Scientist: Which surface does this antibody Fv cover on ketopantoate reductase PanE/ApbA from Lactobacillales? Here are the sequences, numbered sequentially along each chain.

Target: MRTLSYTVLGSGAMGLRFGLLLKEHLKAQVDFIDTWQEQVDTIQKQGDVYQSRDGKNRHLVPIDIYLPENYSGKPDVLIIFDK

Starting binder: VH: QVQLQQSGPELVRPGASVKISCKASGYTFADFPMNWVKQRPGQGLEWIGWIRASNDLIKYNEKFKGKATLTVDKSSSTAFMQLSSLTSEDSAVYFCATLLPEFTMYWGQGTTVTVSS VL: DIVMTQAAFSNPVTLGTSASISCRSSKSILNPQGEYELYWYLQRPGQSPQLLIYRASNRVSGVPDRFSGSGSGTDFALRISRVEAEDVGVYYCGQDLHSSTTFGTGTKLELK

Predicted structure:
């Protein structure tokens, strides 16, 4: 049985949190799509930073994020987050 | 034991090209960008670009477009940088470097390129 | 283009005293998540650079707690309390906004 692939529309806090849960806990293949150029640029290089509530536990999580015009994937599941 | 092992020193003629390598071990090579950094003798650091193999993304410093070409070989966990049309301004030490999840950054030992005329 | 400005030299310091190294960016380096993309590196003589501080004030694991980063806006500082001989070298700041990097010109820390 192959691992499901997911595409998450939106890289706000909710979108990133949900997609990271899929990636970390289900070991899923996750792509993100957002129209927000600066956010896409920021995340595309190093991913997102997980941070605990006290701010003391920080680590990078690699994230594949794209502008819509640069995405050509065919996911098993598409998830949409409102802005 | 994360390690970045770079290829050895290069002595090249003006107008030629050179390709230097950075072999990575101890981490998932494809998931993290490999950066390249130039340092001329007695001078500071200059970022050239990065390449990330998992999504085929490359970003260049505009100054180095046309000068540097970044590639990877995923099967050998090796990053490459080719420098073309070499001049004396390209004589420098070149580093590869990567930033990993706990914000630990690893650097290669540097590759000295000398362009002699 | 974002220019990172540092003085070429710090005042020579006595072992056990404090040092401060300044860095200024020509433009905002605040990312969309509200973090400053400001990094501090040390290059000891004959060695590759080493990352000390990420995103302005976060110390890399294994870096002694006598190193601290601070700043806001476009003005940033690295502070070294109780300087040790191993702290000698060139300190670079760097910015990493928009998935690209610009380094400052470096500040040399010397002992008296």
């Amino acid at each position: 049985m192959r691992t499901l692939s997911y595409t998450v529309l939106g890289s706000g806090a909710m979108g990133l949190r949900f997609g990271l849960l899929l990636k970390e806990h289900l070991k899923a293949q996750v792509d993100f799509i957002d129209t927000w150029q600066e956010q896409v640029d920021t995340i595309q290089k190093q991913g997102d930073v997980y941070q605990s509530r006290d701010g003391k536990n920080r680590h990078l999580v690699p994230i594949d994020i794209y502008l819509p015009e640069n995405y050509s994937g065919k996911p098993d599941v598409l998830i949409i987050f409102d802005k | 034991q994360v390690q970045l092992q770079q290829s050895g020193p290069e002595l090249v003629r003006p107008g030629a090209s050179v390709k230097i390598s950075c072999k990575a071990s101890g981490y998932t090579f494809a998931d993290f960008p490999m950066n390249w950094v130039k340092q001329r003798p007695g001078q500071g650091l200059e970022w050239i670009g990065w390449i990330r193999a998992s999504n085929d993304l490359i970003k260049y410093n505009e100054k180095f477009k046309g000068k540097a070409t970044l590639t990877v070989d995923k099967s050998s966990s090796t990053a490459f940088m080719q420098l073309s049309s070499l001049t004396s301004e390209d004589s420098a030490v070149y580093f590869c470097a990567t930033l990993l999840p706990e914000f630990t950054m690893y650097w290669g030992q540097g590759t000295t390129v000398t362009v002699s005329s | 283009d974002i220019v990172m400005t540092q003085a070429a030299f710090s005042n020579p310091v006595t072992l056990g005293t404090s040092a401060s190294i300044s860095c200024r960016s020509s433009k905002s380096i605040l990312n969309p998540q509200g973090e400053y993309e400001l990094y501090w590196y040390l290059q000891r003589p004959g060695q590759s650079p080493q990352l000390l501080i990420y995103r302005a004030s976060n110390r890399v694991s294994g870096v002694p707690d006598r190193f601290s980063g601070s700043g806001s806006g476009t003005d940033f500082a690295l502070r070294i309390s109780r300087v040790e001989a191993e702290d000698v070298g060139v300190y670079y700041c760097g910015q990493d906004l928009h998935s690209s990097t610009t380094f400052g010109t470096g500040t040399k820390l010397e002992l008296k």

Colleague: It covers a helix running from Glu38 to Gln46, plus the strands and loop around Val49 and Arg58 to Asp64. Binder residues carry a heavy-chain or light-chain label, and the rest are the target's. All structures and binding effects here are computed and would need checking by experiment.

Scientist: Tell me whether heavy-chain F103L with light-chain Y36S/N58Y/S99Q affects binding.

Colleague: It seems to: predicted binding improves, making this the baseline. Light-chain Ser99 rested against Lys45, whereas the longer glutamine hydrogen-bonds to Gln44 and the Asp41 backbone. Light-chain Tyr58 packs against Arg58, which asparagine only grazed. Heavy-chain Leu103 keeps Leu60 but gives up phenylalanine's other contacts, and light-chain position 36 makes no steady contact either way. The added contacts plausibly help, though no substitution can take sole credit.

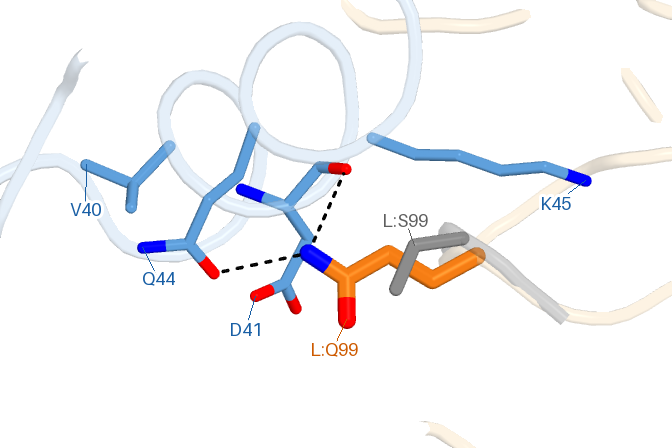
Light-chain S99Q beside target Asp41, Gln44 and Lys45, with the old side chain gray, the new one orange and target residues blue. Only one of the repeated predictions is pictured each time, with dashes for its possible hydrogen bonds; some don't hold up in repeat predictions, and the text doesn't count them.

Scientist: Rank heavy-chain F32L/R52Y with light-chain P32L/Y54H against the baseline.

Colleague: The baseline is predicted to bind far more strongly, and the variant has no reliable docked structure. In the baseline, heavy-chain Arg52 forms a salt bridge with Asp64, which tyrosine cannot do, and heavy-chain Phe32 touches Pro62. Light-chain Pro32 nestles against Trp36, Glu38, Gln39 and Thr42, while light-chain Tyr54 is marginal. Several losses could be responsible.

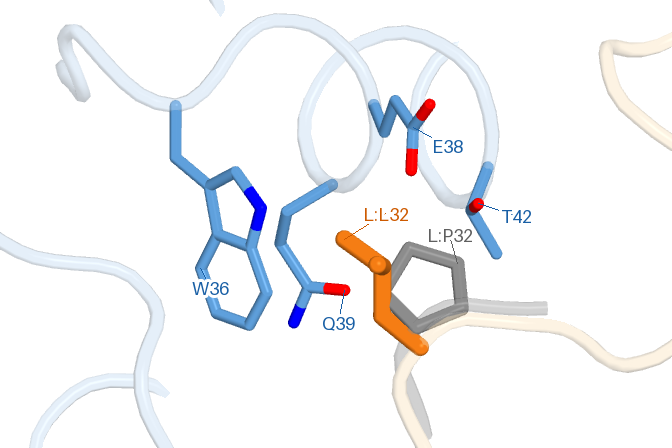
Light-chain P32L laid onto the earlier design's pose, near target Trp36, Glu38, Gln39 and Thr42.

Scientist: What's the effect of light-chain P32L alone?

Colleague: Negative, and strongly so in the prediction, again without a trustworthy pose. This substitution alone is enough to sink the previous design. Proline's compact ring restricts the backbone, so it may hold this loop in a shape that fits the start of the target helix.

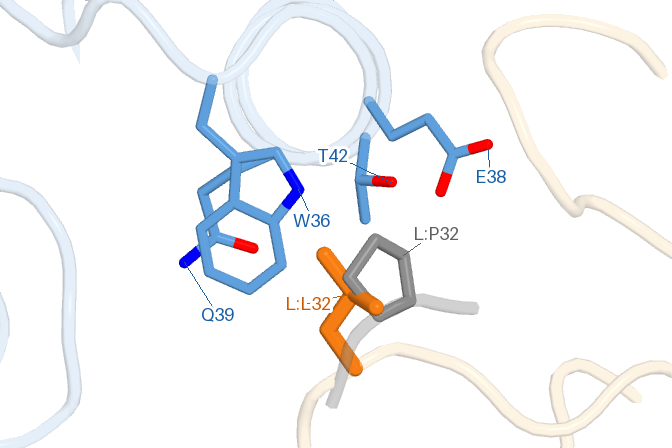
Light-chain P32L with target Trp36, Glu38, Gln39 and Thr42.

Scientist: Will heavy-chain N55V with light-chain P32Y/Q33S/S36Y engage the target more strongly?

Colleague: No, less strongly by prediction, so the baseline stays. Light-chain Tyr32 leaves Trp36 and Glu38, reaches Leu16 and Ile43, and hydrogen-bonds to Asp48, in territory that light-chain Gln33 had skimmed. Light-chain Ser33 and Tyr36 make no steady contact, and heavy-chain Val55 remains peripheral. A large residue can evidently dock in place of the proline, at least with these neighbors, so leucine's problem is probably more than size.

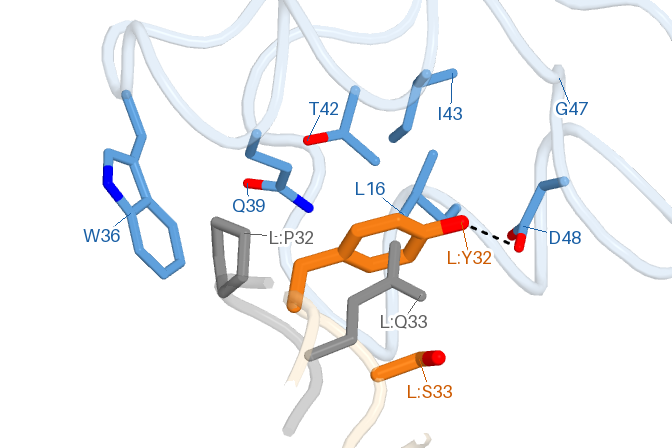
Light-chain P32Y/Q33S among target Leu16, Trp36, Gln39, Thr42, Ile43 and Asp48.

Scientist: Should I prioritize heavy-chain N35S/L103A with light-chain T101G?

Colleague: No, predicted binding falls. All of these shorten side chains. Heavy-chain Ala103 no longer reaches Leu60, light-chain Gly101 loses a faint contact with Lys45, and heavy-chain Ser35 still just brushes that lysine. Heavy-chain Pro33 and Leu99 also let go of Gln46. Reduced hydrophobic cover on Leu60 is one plausible cost.

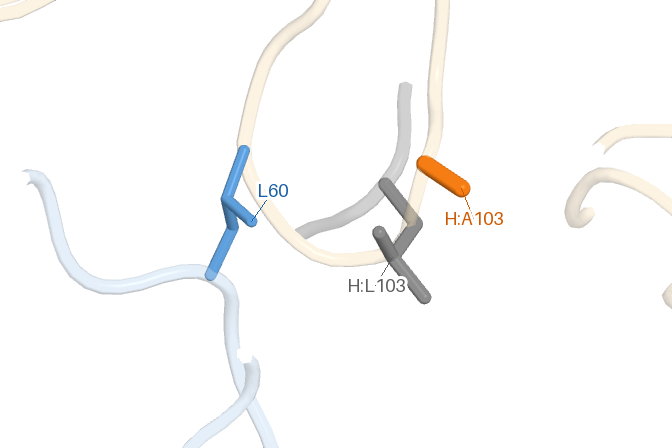
Heavy-chain L103A beside target Leu60.

Scientist: Predict which way heavy-chain F32Y/P101F with light-chain S100F shifts affinity.

Colleague: Upward; predicted affinity rises, and this becomes the baseline. Heavy-chain Phe101 keeps proline's backbone hydrogen bond with Leu60 and adds packing against His59, a good partner for an aromatic ring. Heavy-chain Tyr32 covers Leu60 as well as Pro62. Light-chain position 100 stays off the target. Elsewhere, light-chain Glu35 gains a salt bridge with Arg58, and light-chain Asp96 bonds to Gln46 as heavy-chain contacts there disappear. Fuller coverage of the strand may explain the gain.

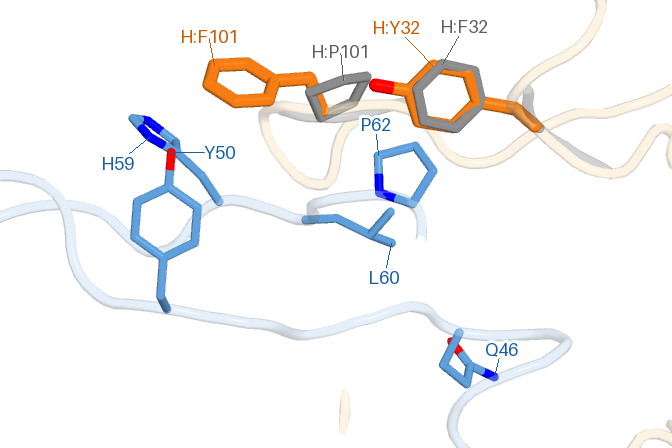
Heavy-chain P101F/F32Y near target His59, Leu60 and Pro62.

Scientist: Does heavy-chain F101P with light-chain H98R/Q99D affect binding?

Colleague: It seems to: modelled binding weakens. Light-chain Arg98 keeps histidine's contact with Glu38 and adds a salt bridge to Asp41. But light-chain Asp99 loses glutamine's hydrogen bonds and puts a negative charge beside that same Asp41. Restoring heavy-chain Pro101 gives up His59, and the salt bridge to Arg58 goes too. These losses apparently outweigh the new charge pair.

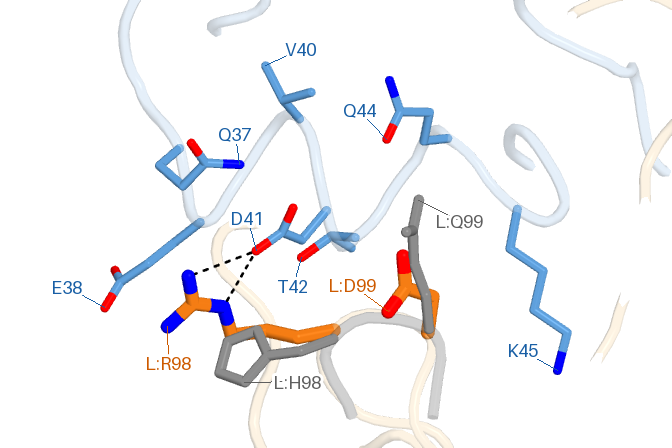
Light-chain Q99D/H98R around target Glu38, Asp41, Gln44 and Lys45.

Scientist: Which binds more strongly, heavy-chain N55I or the baseline?

Colleague: The variant appears stronger in the prediction and takes over as the baseline. Asparagine only skimmed Asp64 and Tyr66, while isoleucine packs against both and Gln44. Even polar side chains offer carbon surfaces to a hydrophobic neighbor. Valine stayed peripheral here in an earlier combination, so isoleucine's extra reach may matter.

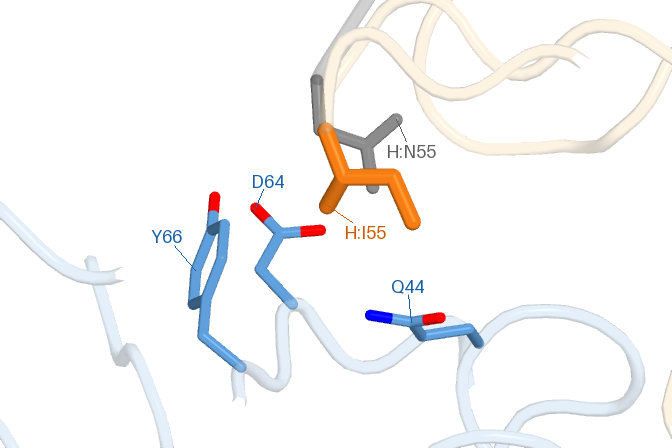
Heavy-chain N55I beside target Gln44, Asp64 and Tyr66.

Scientist: How does heavy-chain D31V/Y32R with light-chain D96K affect binding?

Colleague: Negative, with a large predicted loss and no dependable pose. Light-chain Asp96 paired with Lys45 and hydrogen-bonded to Gln46, so lysine would presumably turn attraction into repulsion. Heavy-chain Asp31 touched Pro62, and heavy-chain Arg32 would bring a charge to the nonpolar Leu60 and Pro62 patch that tyrosine covered. Their shares of the damage can't be separated.

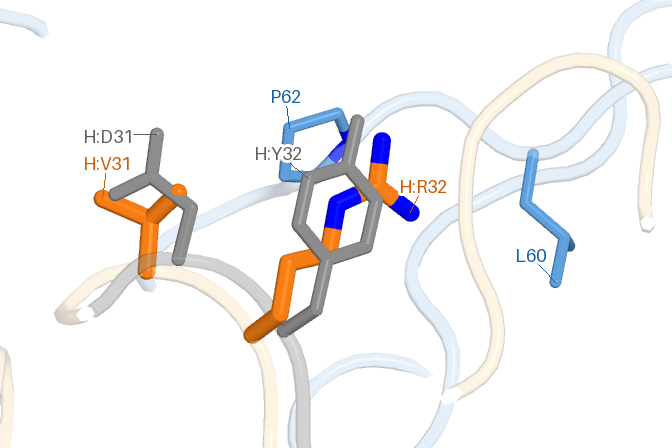
Heavy-chain Y32R/D31V near target Leu60 and Pro62.

Scientist: Will heavy-chain L57Q with light-chain R55I/H98T/Q99H give a tighter hold?

Colleague: No, a much looser one is predicted. Light-chain His99 still touches Asp41 but lacks glutamine's hydrogen bonds. Light-chain Thr98 loses Glu38, and light-chain Ile55 loses arginine's glancing contacts. Heavy-chain Gln57 packs against Gln44 as leucine did. A new salt bridge from heavy-chain Lys59 to Asp41 apparently fails to make up for the weakened hold on the helix.

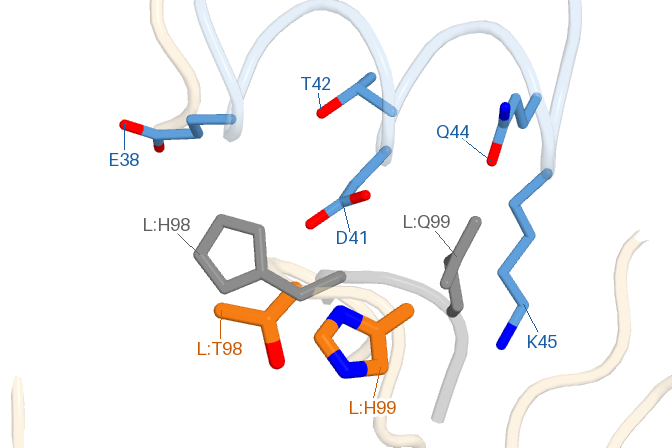
Light-chain Q99H/H98T near target Glu38, Asp41 and Gln44.

Scientist: Is light-chain Q99I alone worth prioritizing?

Colleague: No, computed binding falls sharply. Isoleucine still packs against Asp41, but its side chain cannot hydrogen-bond to that residue's backbone or to Gln44. Light-chain Gln33 also loses its bond to Gln39. With only this position changed, the result suggests that glutamine's amide matters and that packing is a poor replacement.

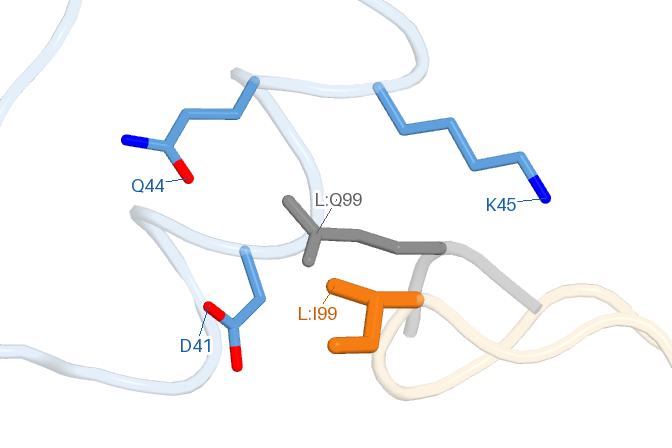
Light-chain Q99I beside target Asp41, Gln44 and Lys45.

Scientist: Which way does affinity move with heavy-chain R52P and light-chain Y54W/Y58I?

Colleague: Downward; it likely drops a long way, and no convincing complex emerges. Heavy-chain Arg52 bonded to the backbones of Gln44 and Ile63 and paired with Asp64, none of which proline's side chain can do. Light-chain Tyr54 lay against Val49, and light-chain Tyr58 both packed against Arg58 and bonded to its backbone. The arginine is a natural suspect, but it never changes alone.

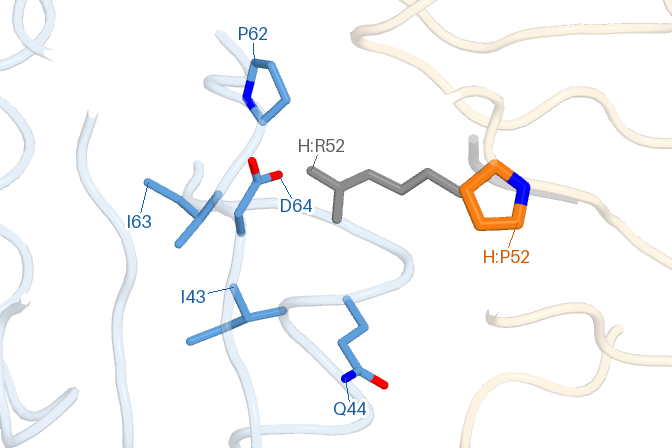
Heavy-chain R52P laid onto the earlier design's pose, near target Gln44, Ile63 and Asp64.

Scientist: Tell me whether heavy-chain L100G/F101P with light-chain Q99T changes binding.

Colleague: It seems to: predicted binding weakens greatly. Light-chain Thr99 touches Asp41 without glutamine's hydrogen bonds, probably because it is too short. Heavy-chain Pro101 loses His59 and, this time, the backbone bond with Leu60. Proline kept that bond before, so the flexible heavy-chain Gly100 may be unsettling the loop, although like leucine it hardly meets the target.

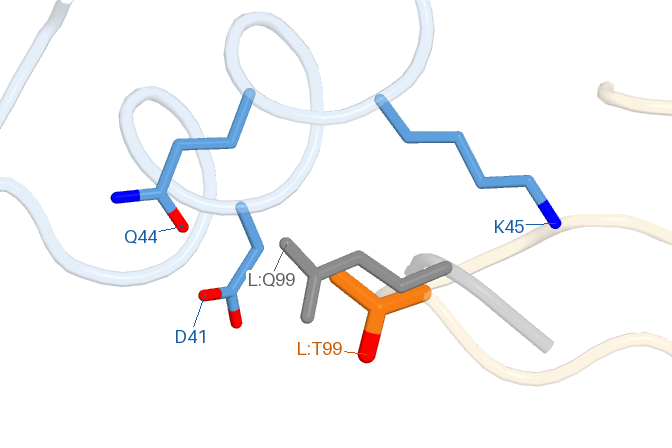
Light-chain Q99T with target Asp41, Gln44 and Lys45.

Scientist: How does heavy-chain Y32K/S54A with light-chain Y39S/R55G rank against the baseline?

Colleague: The baseline is far stronger by prediction, and the variant's placement is too uncertain to read. Heavy-chain Lys32 removes the ring covering Leu60 and Pro62, and heavy-chain Ala54 lacks the hydroxyl that bonded to Asp64. Light-chain Tyr39 and Arg55 only brushed the target around Gln46, though shrinking them could disturb the binder's own packing.

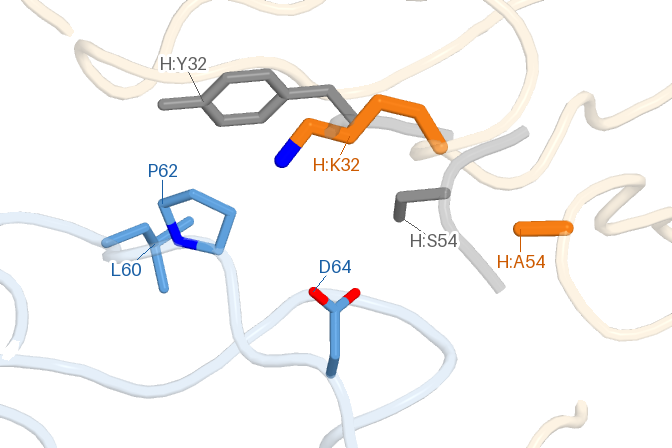
Heavy-chain Y32K/S54A near target Leu60, Pro62 and Asp64.

Scientist: And the effect of heavy-chain L99T?

Colleague: Negative, according to the prediction. Leucine packed against Leu60, while threonine instead contacts Lys45 and hydrogen-bonds to its backbone. Meanwhile heavy-chain Phe101 loses both His59 and its backbone bond with Leu60, and heavy-chain Tyr32 slips off Leu60. The new hydrogen bond seems to come at the expense of the fit along the strand.

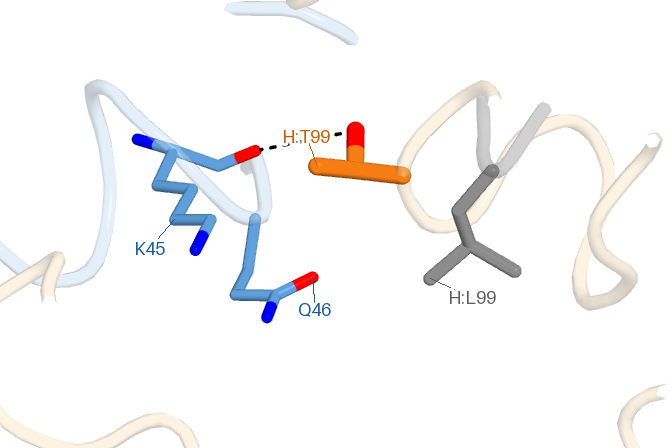
Heavy-chain L99T near target Lys45 and Gln46, with the old binder laid onto the new pose.

Scientist: Which design comes out best overall?

Colleague: The one carrying heavy-chain F32Y/N55I/P101F/F103L and light-chain Y36S/N58Y/S99Q/S100F. It is predicted to bind far better than the starting design, with a confidently modelled interface.

Its sequence: VH: QVQLQQSGPELVRPGASVKISCKASGYTFADYPMNWVKQRPGQGLEWIGWIRASIDLIKYNEKFKGKATLTVDKSSSTAFMQLSSLTSEDSAVYFCATLLFELTMYWGQGTTVTVSS VL: DIVMTQAAFSNPVTLGTSASISCRSSKSILNPQGESELYWYLQRPGQSPQLLIYRASYRVSGVPDRFSGSGSGTDFALRISRVEAEDVGVYYCGQDLHQFTTFGTGTKLELK

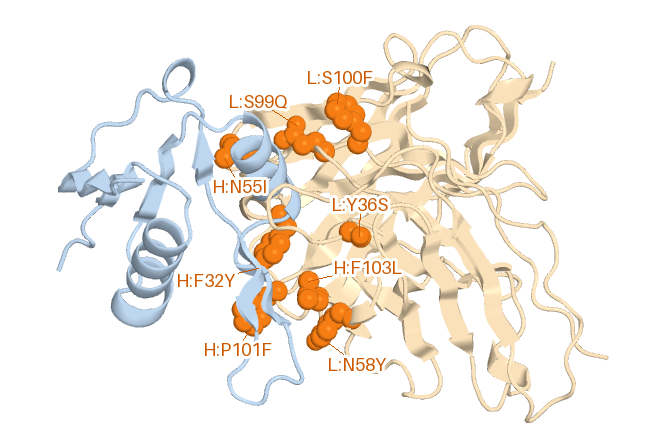
The whole final complex, with the target pale blue, the binder pale orange and side chains that differ from the start as orange spheres.

Scientist: So what does this target want from a binder?

Colleague: On the helix, the predictions favor light-chain Gln99 hydrogen-bonding to Asp41 and Gln44, and light-chain Pro32 against Trp36 and Glu38. At the far edge, they favor hydrophobic heavy-chain Ile55 against Gln44, Asp64 and Tyr66. Along His59, Leu60 and Pro62, they favor aromatic and aliphatic cover from heavy-chain Tyr32, Leu99, Phe101 and Leu103, with the backbone bond to Leu60 intact.

They also favor keeping light-chain Asp96 opposite Lys45, light-chain Tyr58 on Arg58, and heavy-chain Arg52 and Ser54 at Asp64. That evidence comes from combined substitutions, as does the case for heavy-chain positions 32, 101 and 103.

The clearest predicted liabilities are light-chain P32L, light-chain Q99I and heavy-chain L99T. Like charges beside Asp41 or Lys45, and positive charges over Leu60 and Pro62, also look best avoided.